# A minibinder for a YbaK domain protein

The target is the YbaK/aminoacyl-tRNA synthetase-associated domain-containing protein of a Candidatus Woesearchaeota archaeon.

Target sequence: MTVHDDIIAVLDREGVDYTLLEHDHVHTSNDAAKVRGTKLEEAAKALVLEAKNDGERFVFMCVVNGHRRVDLKKVKLLIGTKNASLAHPDTVFERTGCKVGTVPPFPALLGLKGYADEAILEQEHVVFSAASHYKSVRMRSEDWLRVSGCTLAAIGKN

Starting binder, 65 residues: DEEDEDDENNQDFYEYVDGKLYRMRYNYKKEKRYEITGNKLRFVKPMTKAEFDAKLDELQDYFAQ

Modelled complex:
Amino acid sequence: MTVHDDIIAVLDREGVDYTLLEHDHVHTSNDAAKVRGTKLEEAAKALVLEAKNDGERFVFMCVVNGHRRVDLKKVKLLIGTKNASLAHPDTVFERTGCKVGTVPPFPALLGLKGYADEAILEQEHVVFSAASHYKSVRMRSEDWLRVSGCTLAAIGKN
Amino acid sequence: DEEDEDDENNQDFYEYVDGKLYRMRYNYKKEKRYEITGNKLRFVKPMTKAEFDAKLDELQDYFAQ
Repeated sequence: MTVHDDIIAVLDREGVDYTLLEHDHVHTSNDAAKVRGTKLEEAAKALVLEAKNDGERFVFMCVVNGHRRVDLKKVKLLIGTKNASLAHPDTVFERTGCKVGTVPPFPALLGLKGYADEAILEQEHVVFSAASHYKSVRMRSEDWLRVSGCTLAAIGKN
Repeated sequence: DEEDEDDENNQDFYEYVDGKLYRMRYNYKKEKRYEITGNKLRFVKPMTKAEFDAKLDELQDYFAQ
């Protein structure tokens, strides 16, 4: 069972409407919009972050729209740490089973605490990697938020 | 070498340099970037806040899906 299969199983079990998009290889969020034929603003970008708290790693996910960025200052205030950064690629793979660039925005499925930027709901739909360079899912943003396990927070910037 | 865990001016990041992945630190007050090796810092070069903020945005593009 792959992470892709697990995502589809969650969506099917929850009875949400979604579209599976199959496409050429996707590298970045900007390239993804072009390849998928979707709006950049509809992208849900998953970023895996790490922080240290007394020598112990805390690994979590932040999700923002394709045209926005994670504001690390806001994130540090939210979680109460002075030290947070984008996670090492090895940590991303260890914790998610996905290579950087294919991590889907389903923190609960991946066993991570997850935050979604509040602006993501300004889009009626979101589109994201389905744990593959070649497959994406498009679905209603409110359905995605409900099934993904993200908590809404003010973590984005333009 | 400074204990950096509690310095709010620090921002750590990972960067590929010539195919190798390095752990780096930028300090917003000093406007300098460093390489982190174990518990030691090695000064690399000065960098303005604007230059670093642009670099940080670029890294998000690389690490995101």

All structures and effects described here come from computation, not experiment.

## The binder's first strand and helix

Trial 1 changes Q to V at position 11 and Y to L at position 14. Afterward, the binder is predicted to hold the target far more loosely than the starting design, which remains the running best. In the binder's first strand, Q11 hydrogen-bonds to target K76 and the A84 backbone, while Y14 bonds to target E50 and lies against A87 and H88. Neither aliphatic replacement can form these bonds: V11 rests on target L72, and L14 only grazes its neighbors. Two salt bridges from the binder's helix also disappear.

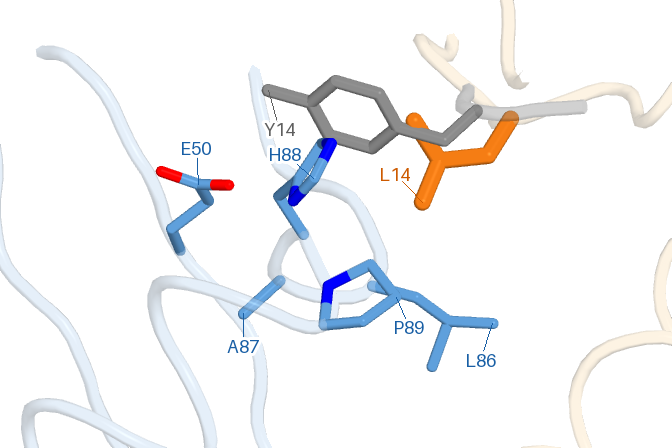
Y to L at position 14 near target E50, A87 and H88, with the old side chain gray, the new one orange and target residues blue. The close-ups each come from a single predicted structure, whose polar contacts are dashed; the description keeps to bonds found in a majority of the models.

Trial 2 changes L to M at position 56 and L to V at position 59. For this variant, the predicted strength of binding persists, and neither change is kept. Binder M56 makes less contact with target L72 than leucine does, while position 59 stays at the edge of target L86. These helix positions appear to tolerate some hydrophobic exchanges.

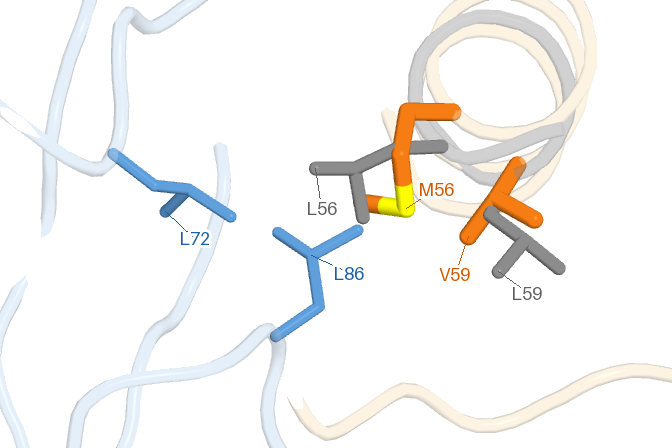
L to M at position 56 and L to V at position 59, with target L72 and L86.

Trial 3 introduces F to W at position 63 and A to E at position 64. The computed verdict for binding is no change, so the running best stands. Binder W63 keeps phenylalanine's contacts with target L86 and P89 and adds a hydrogen bond to the A87 backbone. Binder E64 trades contact with target L47 for bonds to S29 and a salt bridge with K45. The cost of taking polar groups out of water may cancel these gains.

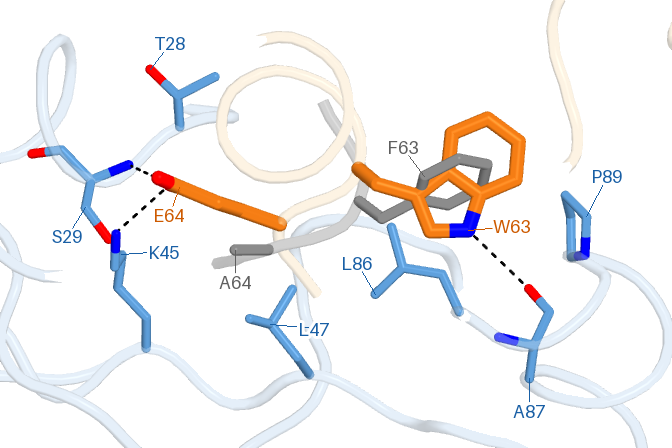
F to W at position 63 and A to E at position 64, with target S29, K45, L86 and A87.

In trial 4, D to E at position 6 and Y to S at position 14 likely make a looser binder than the running best. Binder position 6, in a loop, only skirts target K82 and N83 with either acid. The shortening at position 14 is the more plausible cause, since serine loses the bond to target E50 and the contact with A87, and scarcely reaches H88.

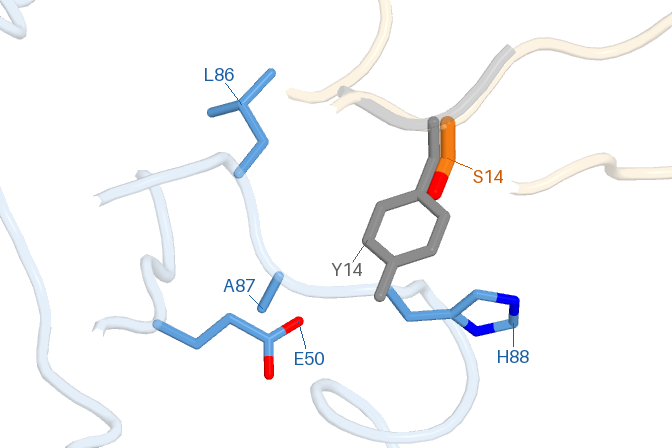
Y to S at position 14, with target E50, A87 and H88.

After trial 5's Y to L at position 14 and Q to D at position 65, the binder is predicted to hold on about as tightly as the running best, which is retained. Binder L14 lacks the bond to target E50 but leans on H88, and binder R23 now pairs with E50. At the tail, D65 exchanges contacts with target G101 and S129 for an R36 salt bridge and several backbone bonds. Losing the tyrosine can apparently be tolerated, perhaps through such compensation.

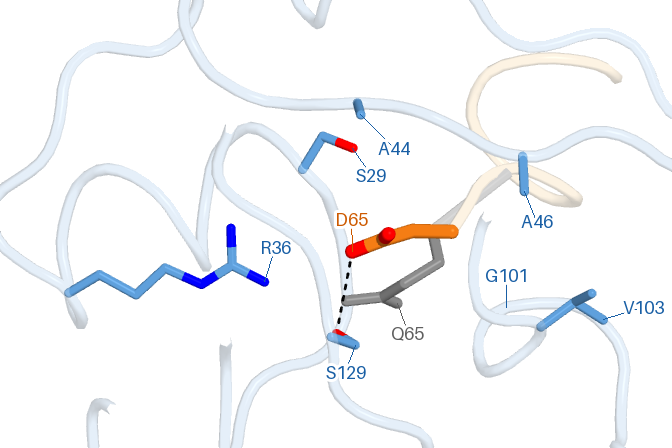
Q to D at position 65, with target R36, A46, G101 and V103.

## The helix and the C-terminal tail

Trial 6 changes D to N at position 6 and Q to L at position 60. Predicted binding weakens, and the pair is dropped. Binder position 6 loses only marginal contacts. Binder Q60, however, lies against target L47, R69 and V70 and hydrogen-bonds to the V70 backbone. Leucine finds hydrophobic partners in target L47, L72 and L86 but cannot make that bond. Binder Y14 also loses its bond to target E50.

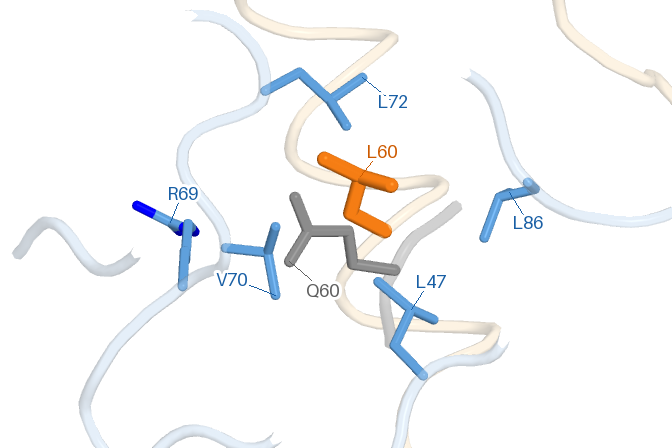
Q to L at position 60, with target L47, V70, L72 and L86.

If D to A at position 57 and Q to H at position 65 are introduced, as in trial 7, the predicted verdict is improvement. Both are carried forward in a new running best. Binder A57 still touches target R69, although the aspartate's salt bridge with K157 is gone. Binder H65 nestles against target V26 through S29 and G101, bonds to the G101 backbone, and uses its own backbone to bond to R36. Binder D61 switches from target R69 to S29, and binder F63 gains a backbone bond with target G101. A better-seated tail plausibly explains the gain, though neither change is tested alone.

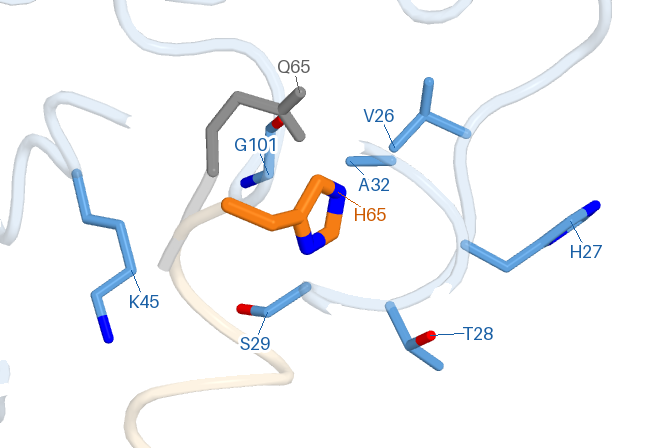
Q to H at position 65, with target V26, H27, T28, S29 and G101.

In trial 8, Q to H at position 60 and D to S at position 61 likely loosen binding relative to the new running best. Binder S61 makes more hydrogen bonds to target S29 than aspartate does. Binder H60 touches target L47 and L86 but gives up R69 and the V70 backbone bond. This suggests that being polar is not enough at position 60, and that the donor's placement matters.

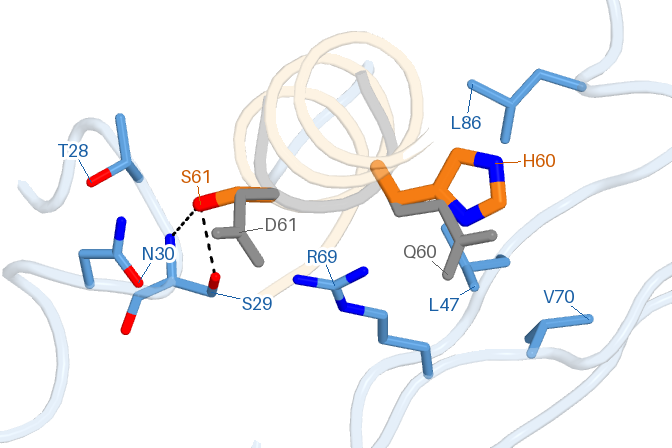
Q to H at position 60 and D to S at position 61, with target S29, L47, R69 and V70.

After trial 9's Y to N at position 14 and R to E at position 23, the modelled binder grips more loosely than the running best. Binder N14 bonds to the target's L86 backbone but abandons E50, A87 and H88. Position 23, in the second strand, has no lasting target contact in either form. An acid there could not, however, pair with target E50 as arginine does in trial 5.

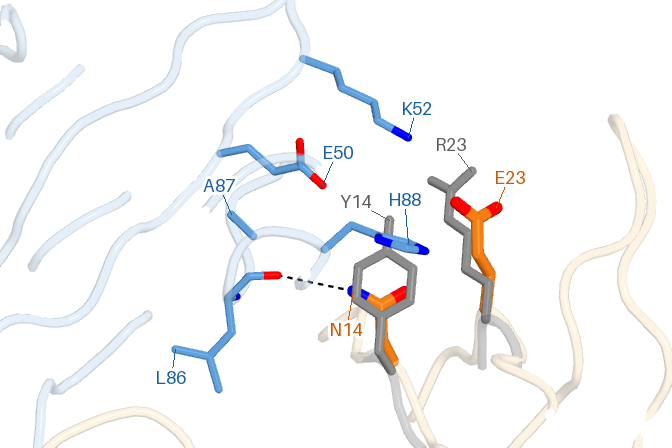
Y to N at position 14 and R to E at position 23, with target E50, L86, A87 and H88.

Trial 10 changes D to Y at position 61 and H to L at position 65. Predicted binding strength falls steeply. Binder Y61 touches target N30 and bonds to S29 only through the backbone. Binder L65 keeps contact with target V26, T28 and G101 but loses the bonds to R36 and G101, and binder F63 loses its G101 bond too. Hydrophobic contact seems a poor substitute for this polar network.

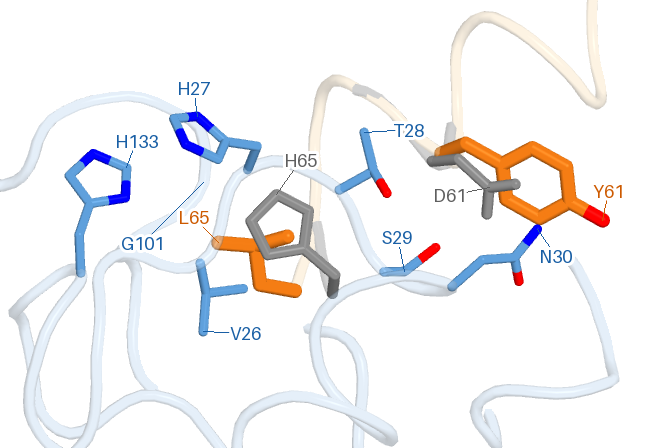
D to Y at position 61 and H to L at position 65, with target V26, T28, S29, N30 and G101.

## Around target K76 and L86

Trial 11 introduces Q to E at position 11 and L to I at position 56. The computed verdict is impairment. Binder E11 still lies on target L72 but loses the bonds to K76 and the A84 backbone. Although similar in shape to glutamine, a charged glutamate cannot donate a hydrogen bond. The branched binder I56 also slips out of contact with target L72, so either change may contribute.

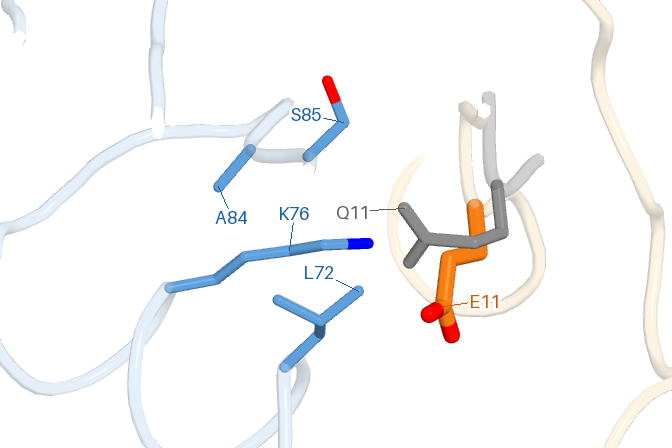
Q to E at position 11, with target L72, K76 and A84.

In trial 12, Q to H at position 11 and Y to F at position 62 likely make a much looser binder than the running best. Binder H11 preserves the contact with target L72 and the bond to K76, but misses the A84 backbone. Binder F62 loses the tyrosine's faint contact with target V100 and G101. These modest losses do not fully explain so large a drop.

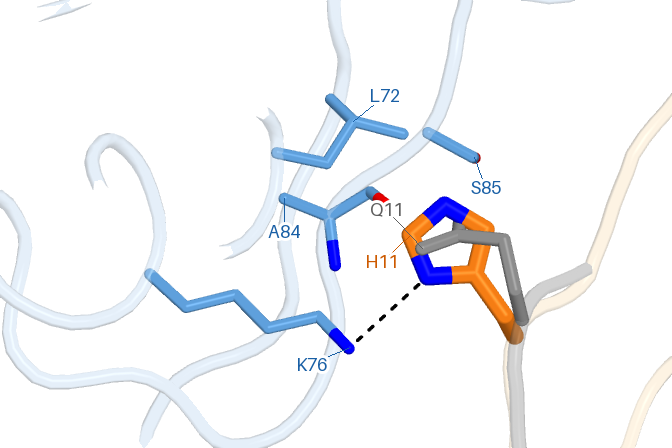
Q to H at position 11, with target L72, K76 and A84.

After trial 13's E to H at position 8 and F to K at position 63, the binder is expected to hold on more loosely than the running best. Binder position 8 loses only a glancing contact with target K82. Binder K63 leaves the hydrophobic patch of target L86, P89 and V100 for V26 through T28, bringing its positive charge close to R36. Binder A64 also lifts off target K45 and L47. Repulsion and the vacated patch probably both count against it.

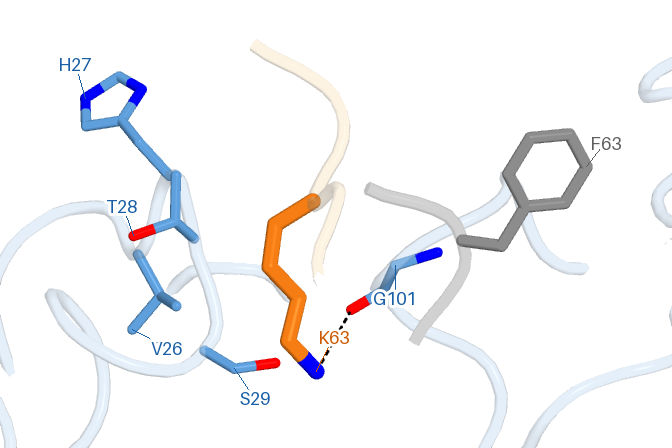
F to K at position 63, with the old binder laid onto the new pose, near target V26, H27, T28 and G101.

Trial 14 changes Q to M at position 11 and L to I at position 21. Predicted binding strength shrinks. Binder I21 sits against target H88 and P89 just as leucine does. Binder M11 keeps contact with target L72 but forms neither of glutamine's hydrogen bonds, again pointing to the amide as the useful feature.

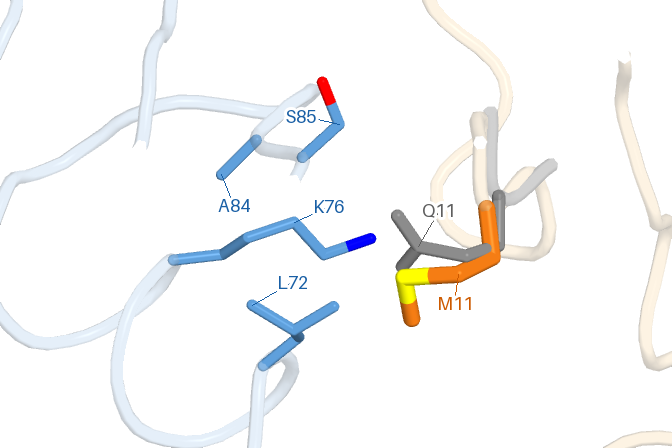
Q to M at position 11, with target L72, K76 and A84.

## The helix against target L47 and V70

If trial 15's D to E at position 7 and Q to N at position 60 are introduced, the predicted verdict is severe impairment. Binder E7 gains a salt bridge with target K82, which aspartate only brushes. Binder N60 retains an amide but is one methylene shorter, so it loses the bond to the target's V70 backbone and hardly reaches L47 or R69. A peripheral salt bridge apparently cannot repay that loss.

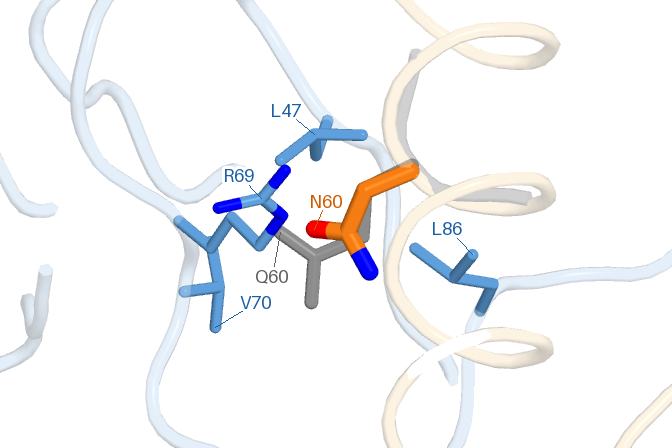
Q to N at position 60, with target L47, R69, V70 and L86.

In trial 16, Q to Y at position 60 and F to L at position 63 likely make a far looser binder than the running best. Binder Y60 covers target L47, V70, L72 and L86 without the V70 backbone bond. Binder L63 keeps target L86 and V100 but loses P89 and the backbone bond with G101. Binder H65 also loses its bonds to target R36 and G101, suggesting that the tail is unseated.

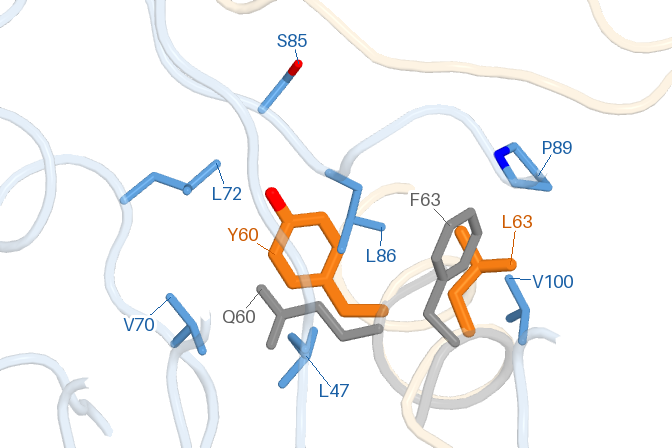
Q to Y at position 60 and F to L at position 63, with target L47, V70, L86, P89 and V100.

After trial 17's R to Q at position 33 and F to M at position 63, the binder is predicted to hold on more tightly than the running best, and both changes are carried forward. Binder position 33, in the third strand, stays clear of the target. Binder M63 gives up target P89 but keeps L86, V100 and the backbone bond with G101. Flexible methionine may fit this patch more comfortably than a ring, but the contacts do not explain the gain, and an indirect effect of position 33 remains possible.

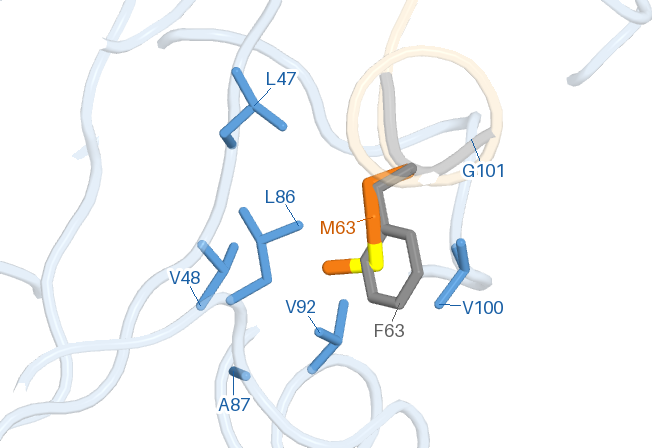
F to M at position 63, with target L86, V100 and G101.

Trial 18 changes L to M at position 59 and Q to N at position 60. Predicted binding strength drops sharply, leaving the running best in place. Binder position 59 remains at the fringe of target L86. Binder N60 keeps only target L47, losing R69, L86 and the V70 backbone bond. Both trials with this asparagine fare very poorly despite different accompanying changes, which implicates the shorter side chain.

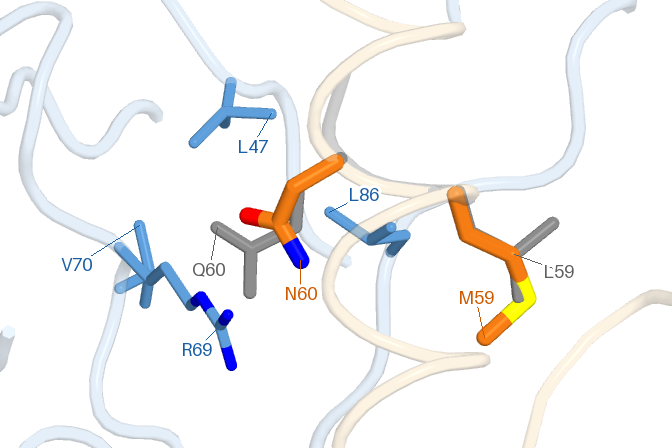
L to M at position 59 and Q to N at position 60, with target L47, R69, V70 and L86.

## What the target asks of a binder

The best design overall comes from trial 17 and is predicted to bind far more strongly than the start, with a confidently modelled interface. It carries R to Q at position 33, D to A at position 57, F to M at position 63 and Q to H at position 65.

Final sequence: DEEDEDDENNQDFYEYVDGKLYRMRYNYKKEKQYEITGNKLRFVKPMTKAEFDAKLAELQDYMAH

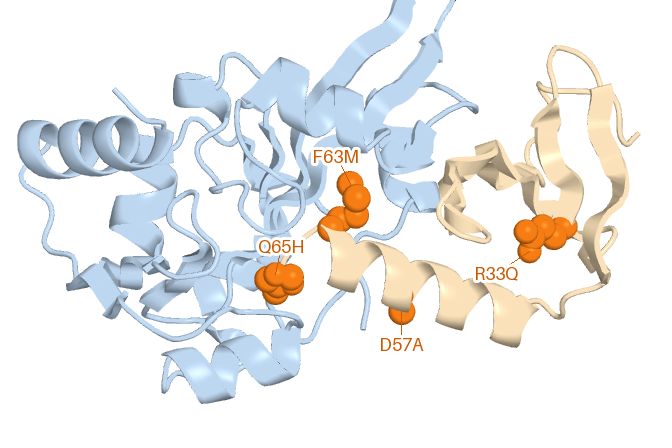
The whole final complex, with the target pale blue, the binder pale orange and the side chains that differ from the start as orange spheres.

The predictions most consistently favor glutamine at binder positions 11 and 60. Q11 bonds to target K76 and the A84 backbone, while Q60 reaches across target L47 to the V70 backbone. Every replacement tried at either position loses the bond to the target backbone and accompanies weaker predicted binding, although each comes with a second change. At binder position 14, tyrosine is favored for spanning target E50, A87 and H88. Leucine is tolerated there in one pairing, while variants with serine or asparagine fare worse.

At the binder's C-terminal end, the predictions favor a hydrophobic residue at position 63 against target L86 and V100, with methionine in the best design. They also favor histidine at position 65, against target V26 through S29 and G101, supported by binder D61 bonding to target S29. Alanine suffices at binder position 57, beside target R69.

The predictions argue against a positive charge at binder position 63, against replacing the polar residues at 61 and 65 together with hydrophobic ones, and against trading either glutamine's hydrogen bonds for more nonpolar contact or a peripheral salt bridge.